Interviewer: The target is phosphoribosylaminoimidazole synthetase from Bacillota, possibly just one domain of it: MKARCIANTGKDISEKALNIGYSTETVFELEIGRVYTVYGVCLWRDSLHYLIKGEEHNYPSWYPSELFDVSDRLLPVEWYYDYFKAFDITAIWGYKELVEDDSHFDGLMERDNKALEVFLKRKQEIDGYI

The starting design is an 88-residue minibinder: MYIVDIEIYDEDGELLVEAELEFDDVPESEVVKRIIDIAKELIDELGDDGADYIVKVAIEDEDTGNEYILYYRYKDGTLYKDQQISRR

Where does it sit?

Designer: Its fourth and fifth strands lie against target loop residues such as Tyr22, Val27 and Arg111, along with Trp44, Trp62 and Met109. The structures and binding effects described here are all predicted, not measured.

Interviewer: What does p.Lys81Glu do, on the binder's fifth strand?

Designer: The modelled interaction is essentially unchanged, so the parent sequence stays. Both residues rest against target Tyr22, Thr26 and Phe28 and share a backbone hydrogen bond with Val27, which suggests charge matters little here.

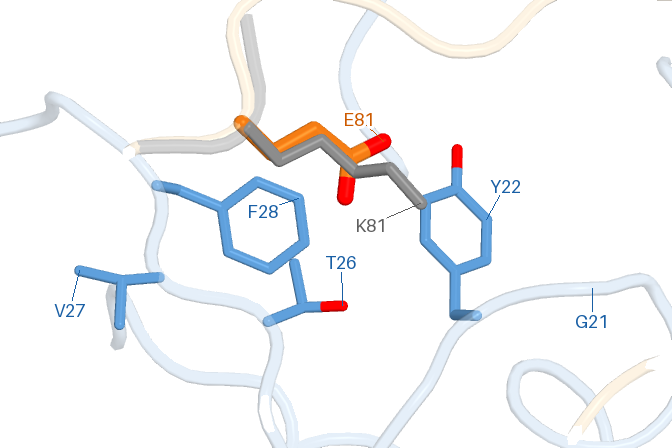
p.Lys81Glu near target Tyr22, Thr26, Val27 and Phe28, with the old side chain gray, the new one orange and target residues blue. Only one of the repeated predictions is pictured each time, with dashes for its possible hydrogen bonds; the text goes by what most predictions agree on, which may be fewer bonds.

Interviewer: And p.Lys75Leu, on the fourth strand?

Designer: The predicted effect is neutral, and lysine stays. Leucine gives up a salt bridge and only grazes target Glu29, so that charge pair seems dispensable.

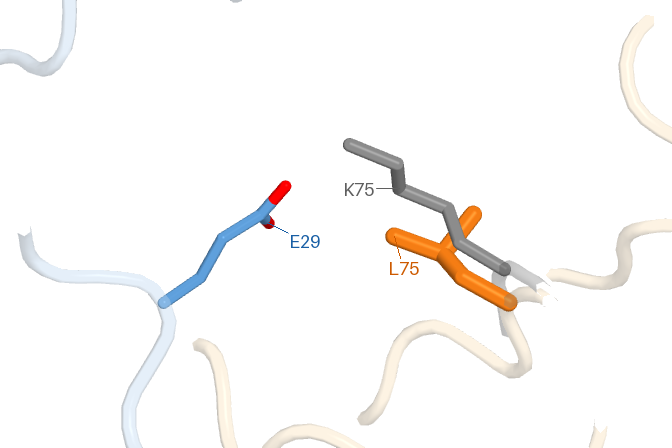
p.Lys75Leu with target Glu29.

Interviewer: What about p.Tyr80Asp, on the fifth?

Designer: It is expected to hurt badly. Tyrosine lies against target Val27 and Glu29, whereas the variant cannot be placed reliably. Aspartate probably removes useful packing surface and brings a negative charge near that glutamate.

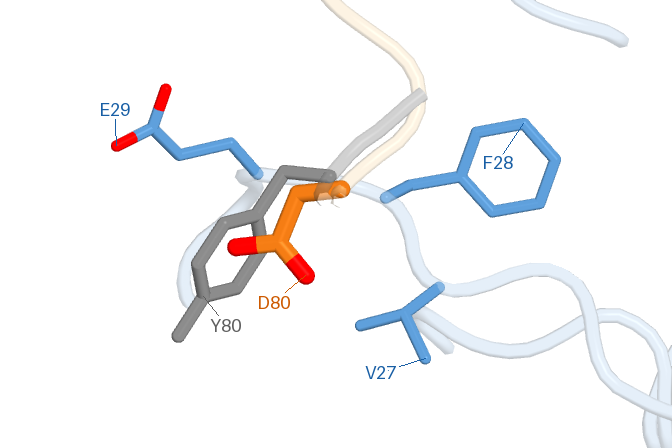
p.Tyr80Asp laid onto the earlier pose, with target Val27, Phe28 and Glu29.

Interviewer: How does p.Arg87Asn fare, at that strand's end?

Designer: The modelled interaction gets weaker. Arginine leans on target Met109, which shorter asparagine might not reach, but the variant's placement is too uncertain to tell.

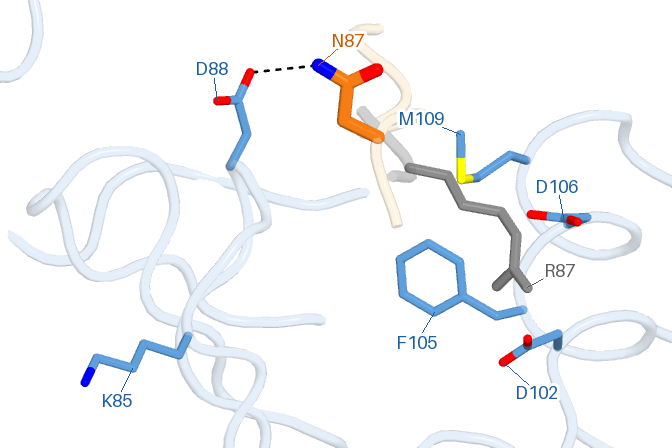
p.Arg87Asn near target Asp88, Asp106 and Met109.

Interviewer: What happens with p.Asn66His, on the fourth strand?

Designer: The predicted effect is strongly positive, and this becomes the parent sequence. Asparagine hardly reaches target Asp88; histidine hydrogen-bonds to it and lies against target Arg45. A flat, polar ring plausibly suits both neighbours. Binder Ser29 also gains hydrogen bonds to target Asn19 while some packing elsewhere goes, so the benefit may extend beyond the ring.

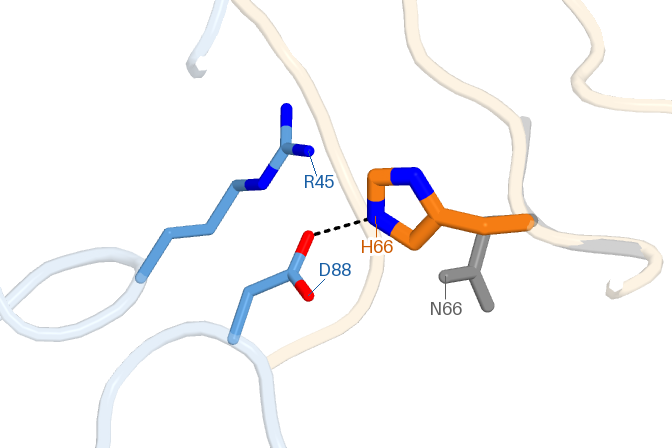
p.Asn66His with target Arg45 and Asp88, the old binder laid onto the new pose.

Interviewer: With His66 in place, what does p.Glu28Phe do in the first helix?

Designer: The modelled interaction gets much weaker. Glutamate forms a salt bridge with target Arg45 and touches Asn19 and Ile20. Phenylalanine meets target Asn19 and Gly21 but cannot pair charges, and binder Ser29 loses its hold on Asn19. Both losses may contribute.

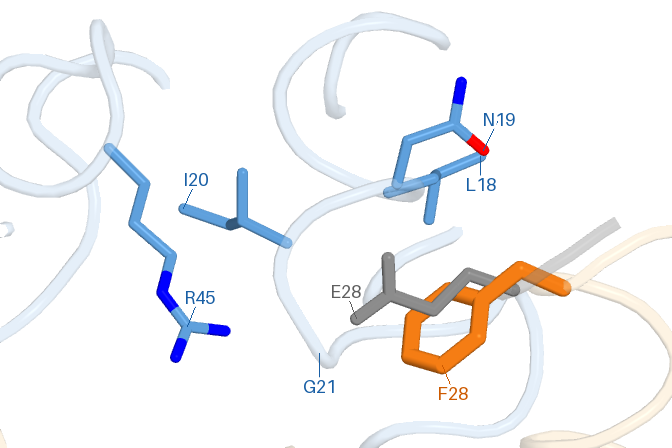
p.Glu28Phe near target Asn19, Ile20, Gly21 and Arg45.

Interviewer: And p.Leu70Phe, on the fourth strand?

Designer: It is expected to hurt considerably. Leucine sits against target Gly21, while phenylalanine finds no lasting contact, and binder Ser29's hydrogen bonds to target Asn19 disappear. The ring may be too bulky beside that loop.

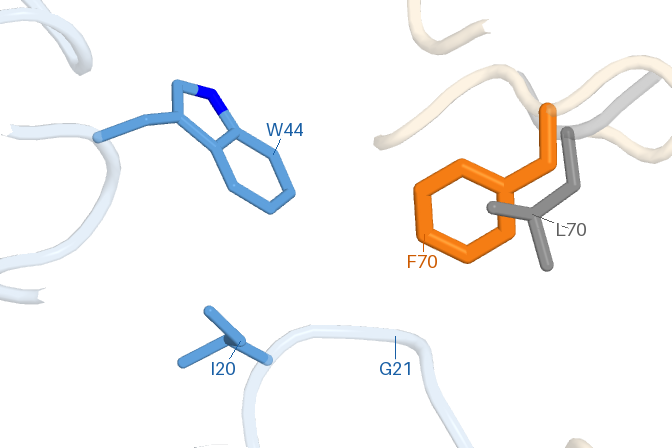
p.Leu70Phe near target Ile20, Gly21 and Trp44.

Interviewer: What about p.Arg88Phe, at the binder's tail?

Designer: The predicted effect is negative. Arginine forms salt bridges with target Asp102 and Asp106 and rests on Ile89 and Phe105. Phenylalanine merely brushes target Asp88, and binder Ser86 loses its hydrogen bonds to target Trp44 and Asp88. An uncharged ring seems ill suited to this acidic patch.

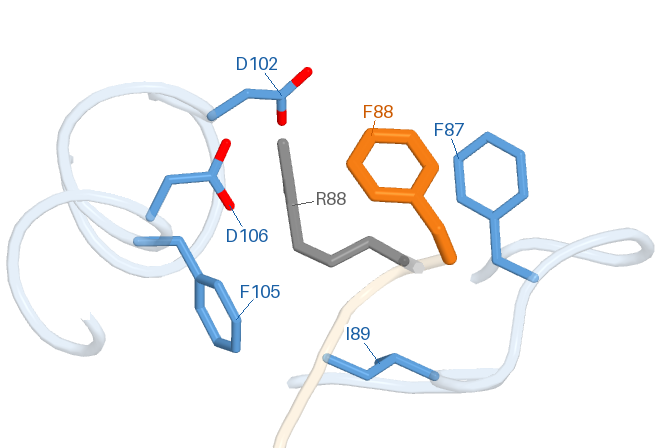
p.Arg88Phe near target Ile89, Asp102, Phe105 and Asp106.

Interviewer: How does p.Asp82Gly turn out, on the fifth strand?

Designer: The modelled interaction gets far weaker. Aspartate makes a salt bridge with target Arg111, a hydrogen bond to Tyr59 and a backbone hydrogen bond to Ser61. Glycine keeps none, only skimming target Ser61 and Trp62. Its flexibility may also loosen the strand.

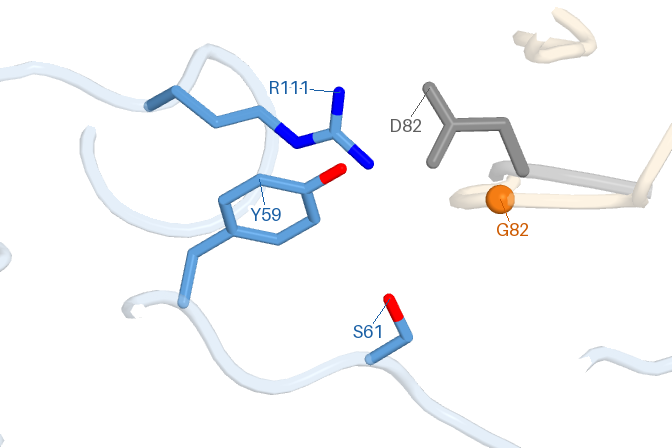
p.Asp82Gly with target Tyr59, Ser61 and Arg111.

Interviewer: What does p.Arg87Asn do now that the parent sequence carries His66?

Designer: It is again expected to hurt, this time greatly. Arginine here only grazes target Asp88, and asparagine Asp106, so direct contacts explain little. Binder Ser29's hydrogen bonds to target Asn19 vanish, hinting at an indirect effect.

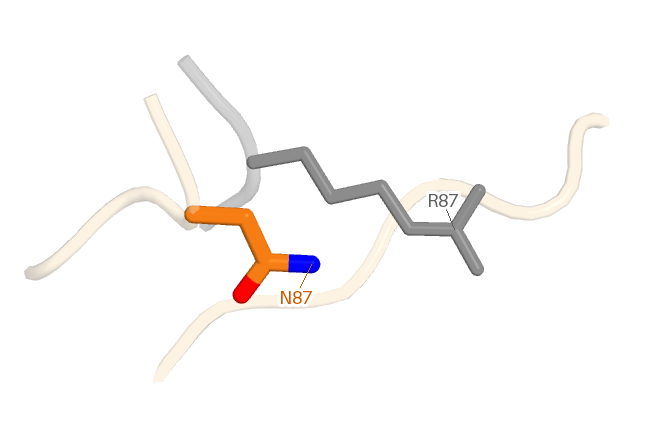
p.Arg87Asn, with no target residue close enough to draw.

Interviewer: And p.Asp44Lys, in the first helix?

Designer: The modelled interaction gets stronger, and lysine joins His66 in the parent sequence. Neither residue keeps a contact with the target. Binder Tyr68 gains packing against target Trp44, and binder Gln84 loses a hydrogen bond to target Ile20's backbone. A longer-range charge effect is conceivable, but the contacts do not explain the gain.

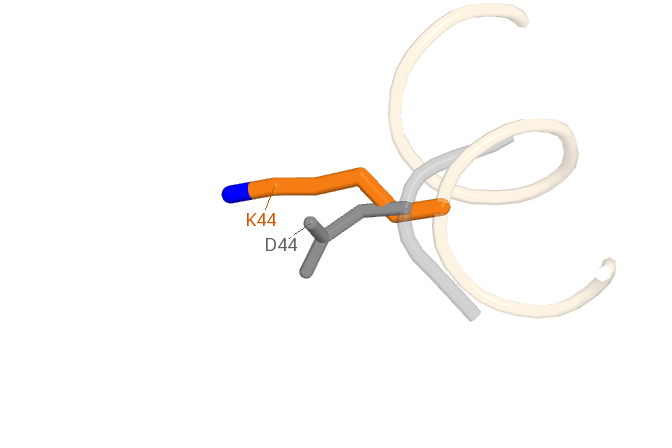
p.Asp44Lys, with no target residue close enough to draw.

Interviewer: What comes of p.Gln83Thr, on the fifth strand?

Designer: The predicted effect is negative. Glutamine hydrogen-bonds to target Arg111 and the backbone of Met109. Threonine touches target Ser61 and Met109 but makes neither bond, probably because it is too short.

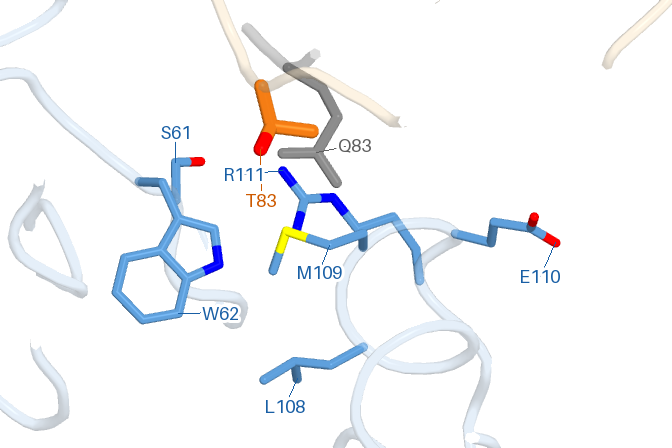
p.Gln83Thr near target Ser61, Met109 and Arg111.

Interviewer: And next door, p.Gln84Met?

Designer: It is expected to hurt. Glutamine rests on target Trp44, and methionine keeps that contact while adding Gly21 and Tyr22. The contacts offer no clear reason, but touching more of the target does not guarantee a better prediction.

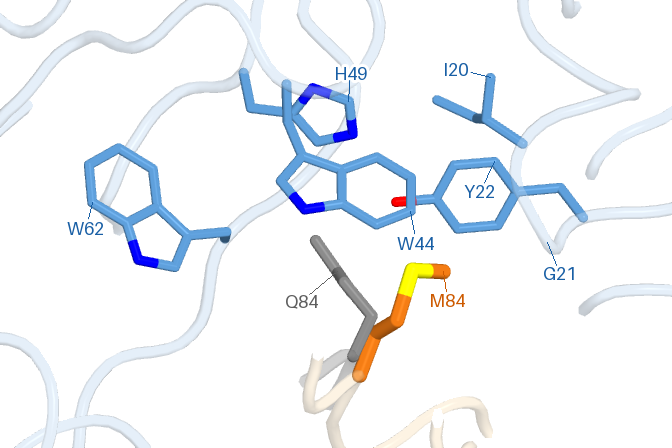
p.Gln84Met near target Gly21, Tyr22 and Trp44.

Interviewer: What does p.Tyr71Trp do, on the fourth strand?

Designer: The modelled interaction gets much weaker. Tyrosine has no persistent target contact in this parent sequence. Tryptophan hydrogen-bonds to target Met109's backbone and lies against Glu110 and Arg111, but the binder shifts, and its Glu28 and Ser29 lose packing against target Leu18 to Ile20. Accommodating the larger ring apparently costs more than it brings.

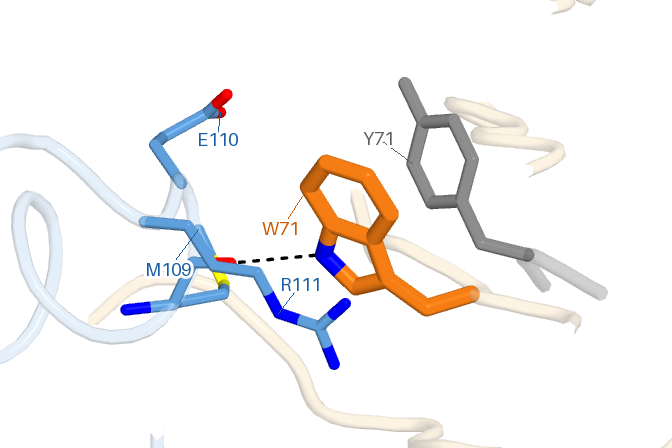
p.Tyr71Trp with target Met109, Glu110 and Arg111.

Interviewer: How about p.Ile85Pro, on the fifth?

Designer: The predicted effect is strongly negative. Isoleucine has no consistent target contact here, yet the variant cannot be positioned with confidence. Proline lacks a backbone amide hydrogen and restricts the chain's shape, so it may distort the strand.

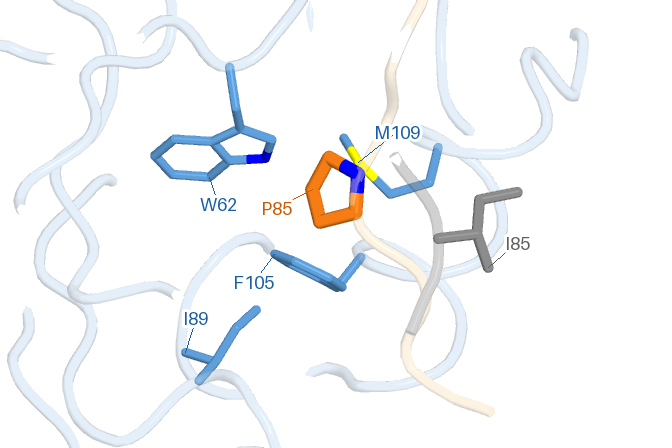
p.Ile85Pro laid onto the earlier pose, with target Trp62, Phe105 and Met109.

Interviewer: And p.Tyr68Thr, on the fourth?

Designer: It is expected to hurt a great deal. Tyrosine covers target Gly21 and Trp44. Threonine instead hydrogen-bonds to target Arg45, and binder His66 loses its packing against that arginine. One polar contact seems a poor exchange for the ring.

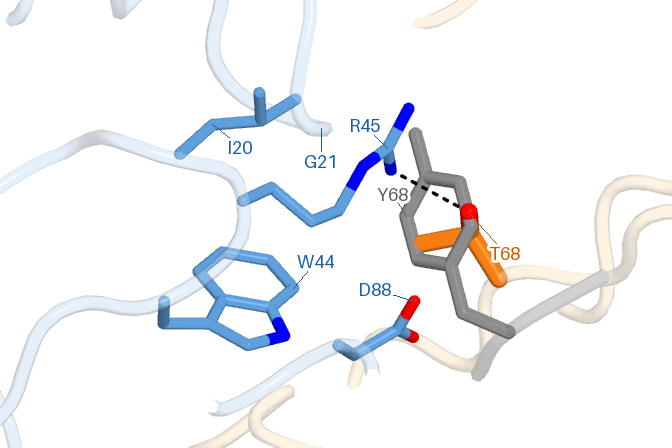
p.Tyr68Thr near target Gly21, Trp44 and Arg45.

Interviewer: Which design comes out best overall?

Designer: The one carrying p.Asp44Lys + p.Asn66His, with a confidently modelled interface and much stronger predicted binding than the start: MYIVDIEIYDEDGELLVEAELEFDDVPESEVVKRIIDIAKELIKELGDDGADYIVKVAIEDEDTGHEYILYYRYKDGTLYKDQQISRR

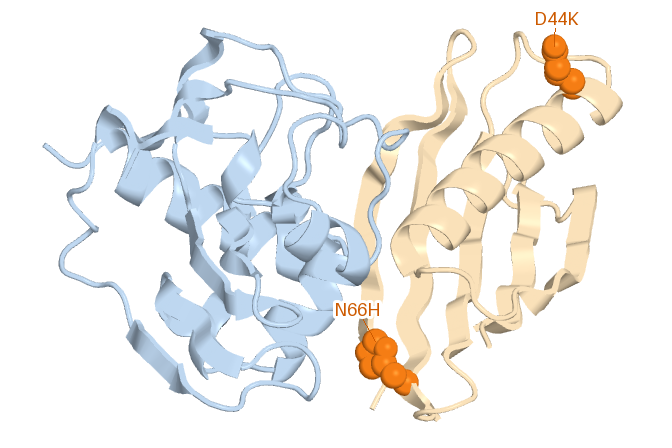
The final complex, with the target pale blue, the binder pale orange and the side chains that differ from the start as orange spheres.

Interviewer: So what does this target want from a binder?

Designer: The predictions favor polar partners for its charged residues: binder Glu28 for target Arg45, His66 for target Asp88, and Asp82 and Gln83 for target Arg111. They favor binder Tyr68 against target Trp44, Tyr80 against target Val27, and Leu70 by target Gly21. Binder Ser29's contacts with target Asn19 fade in many weaker designs, so they look worth preserving.

Binder Lys44, Gln84, Arg87 and Arg88 are also preferred, for less certain reasons; Arg88's salt bridges are absent from the final model. Binder positions 75 and 81 tolerate the replacements tried. The predictions argue against larger rings at binder positions 70 and 71, shorter side chains at 68, 80 and 83, and glycine at 82 or proline at 85 in the fifth strand.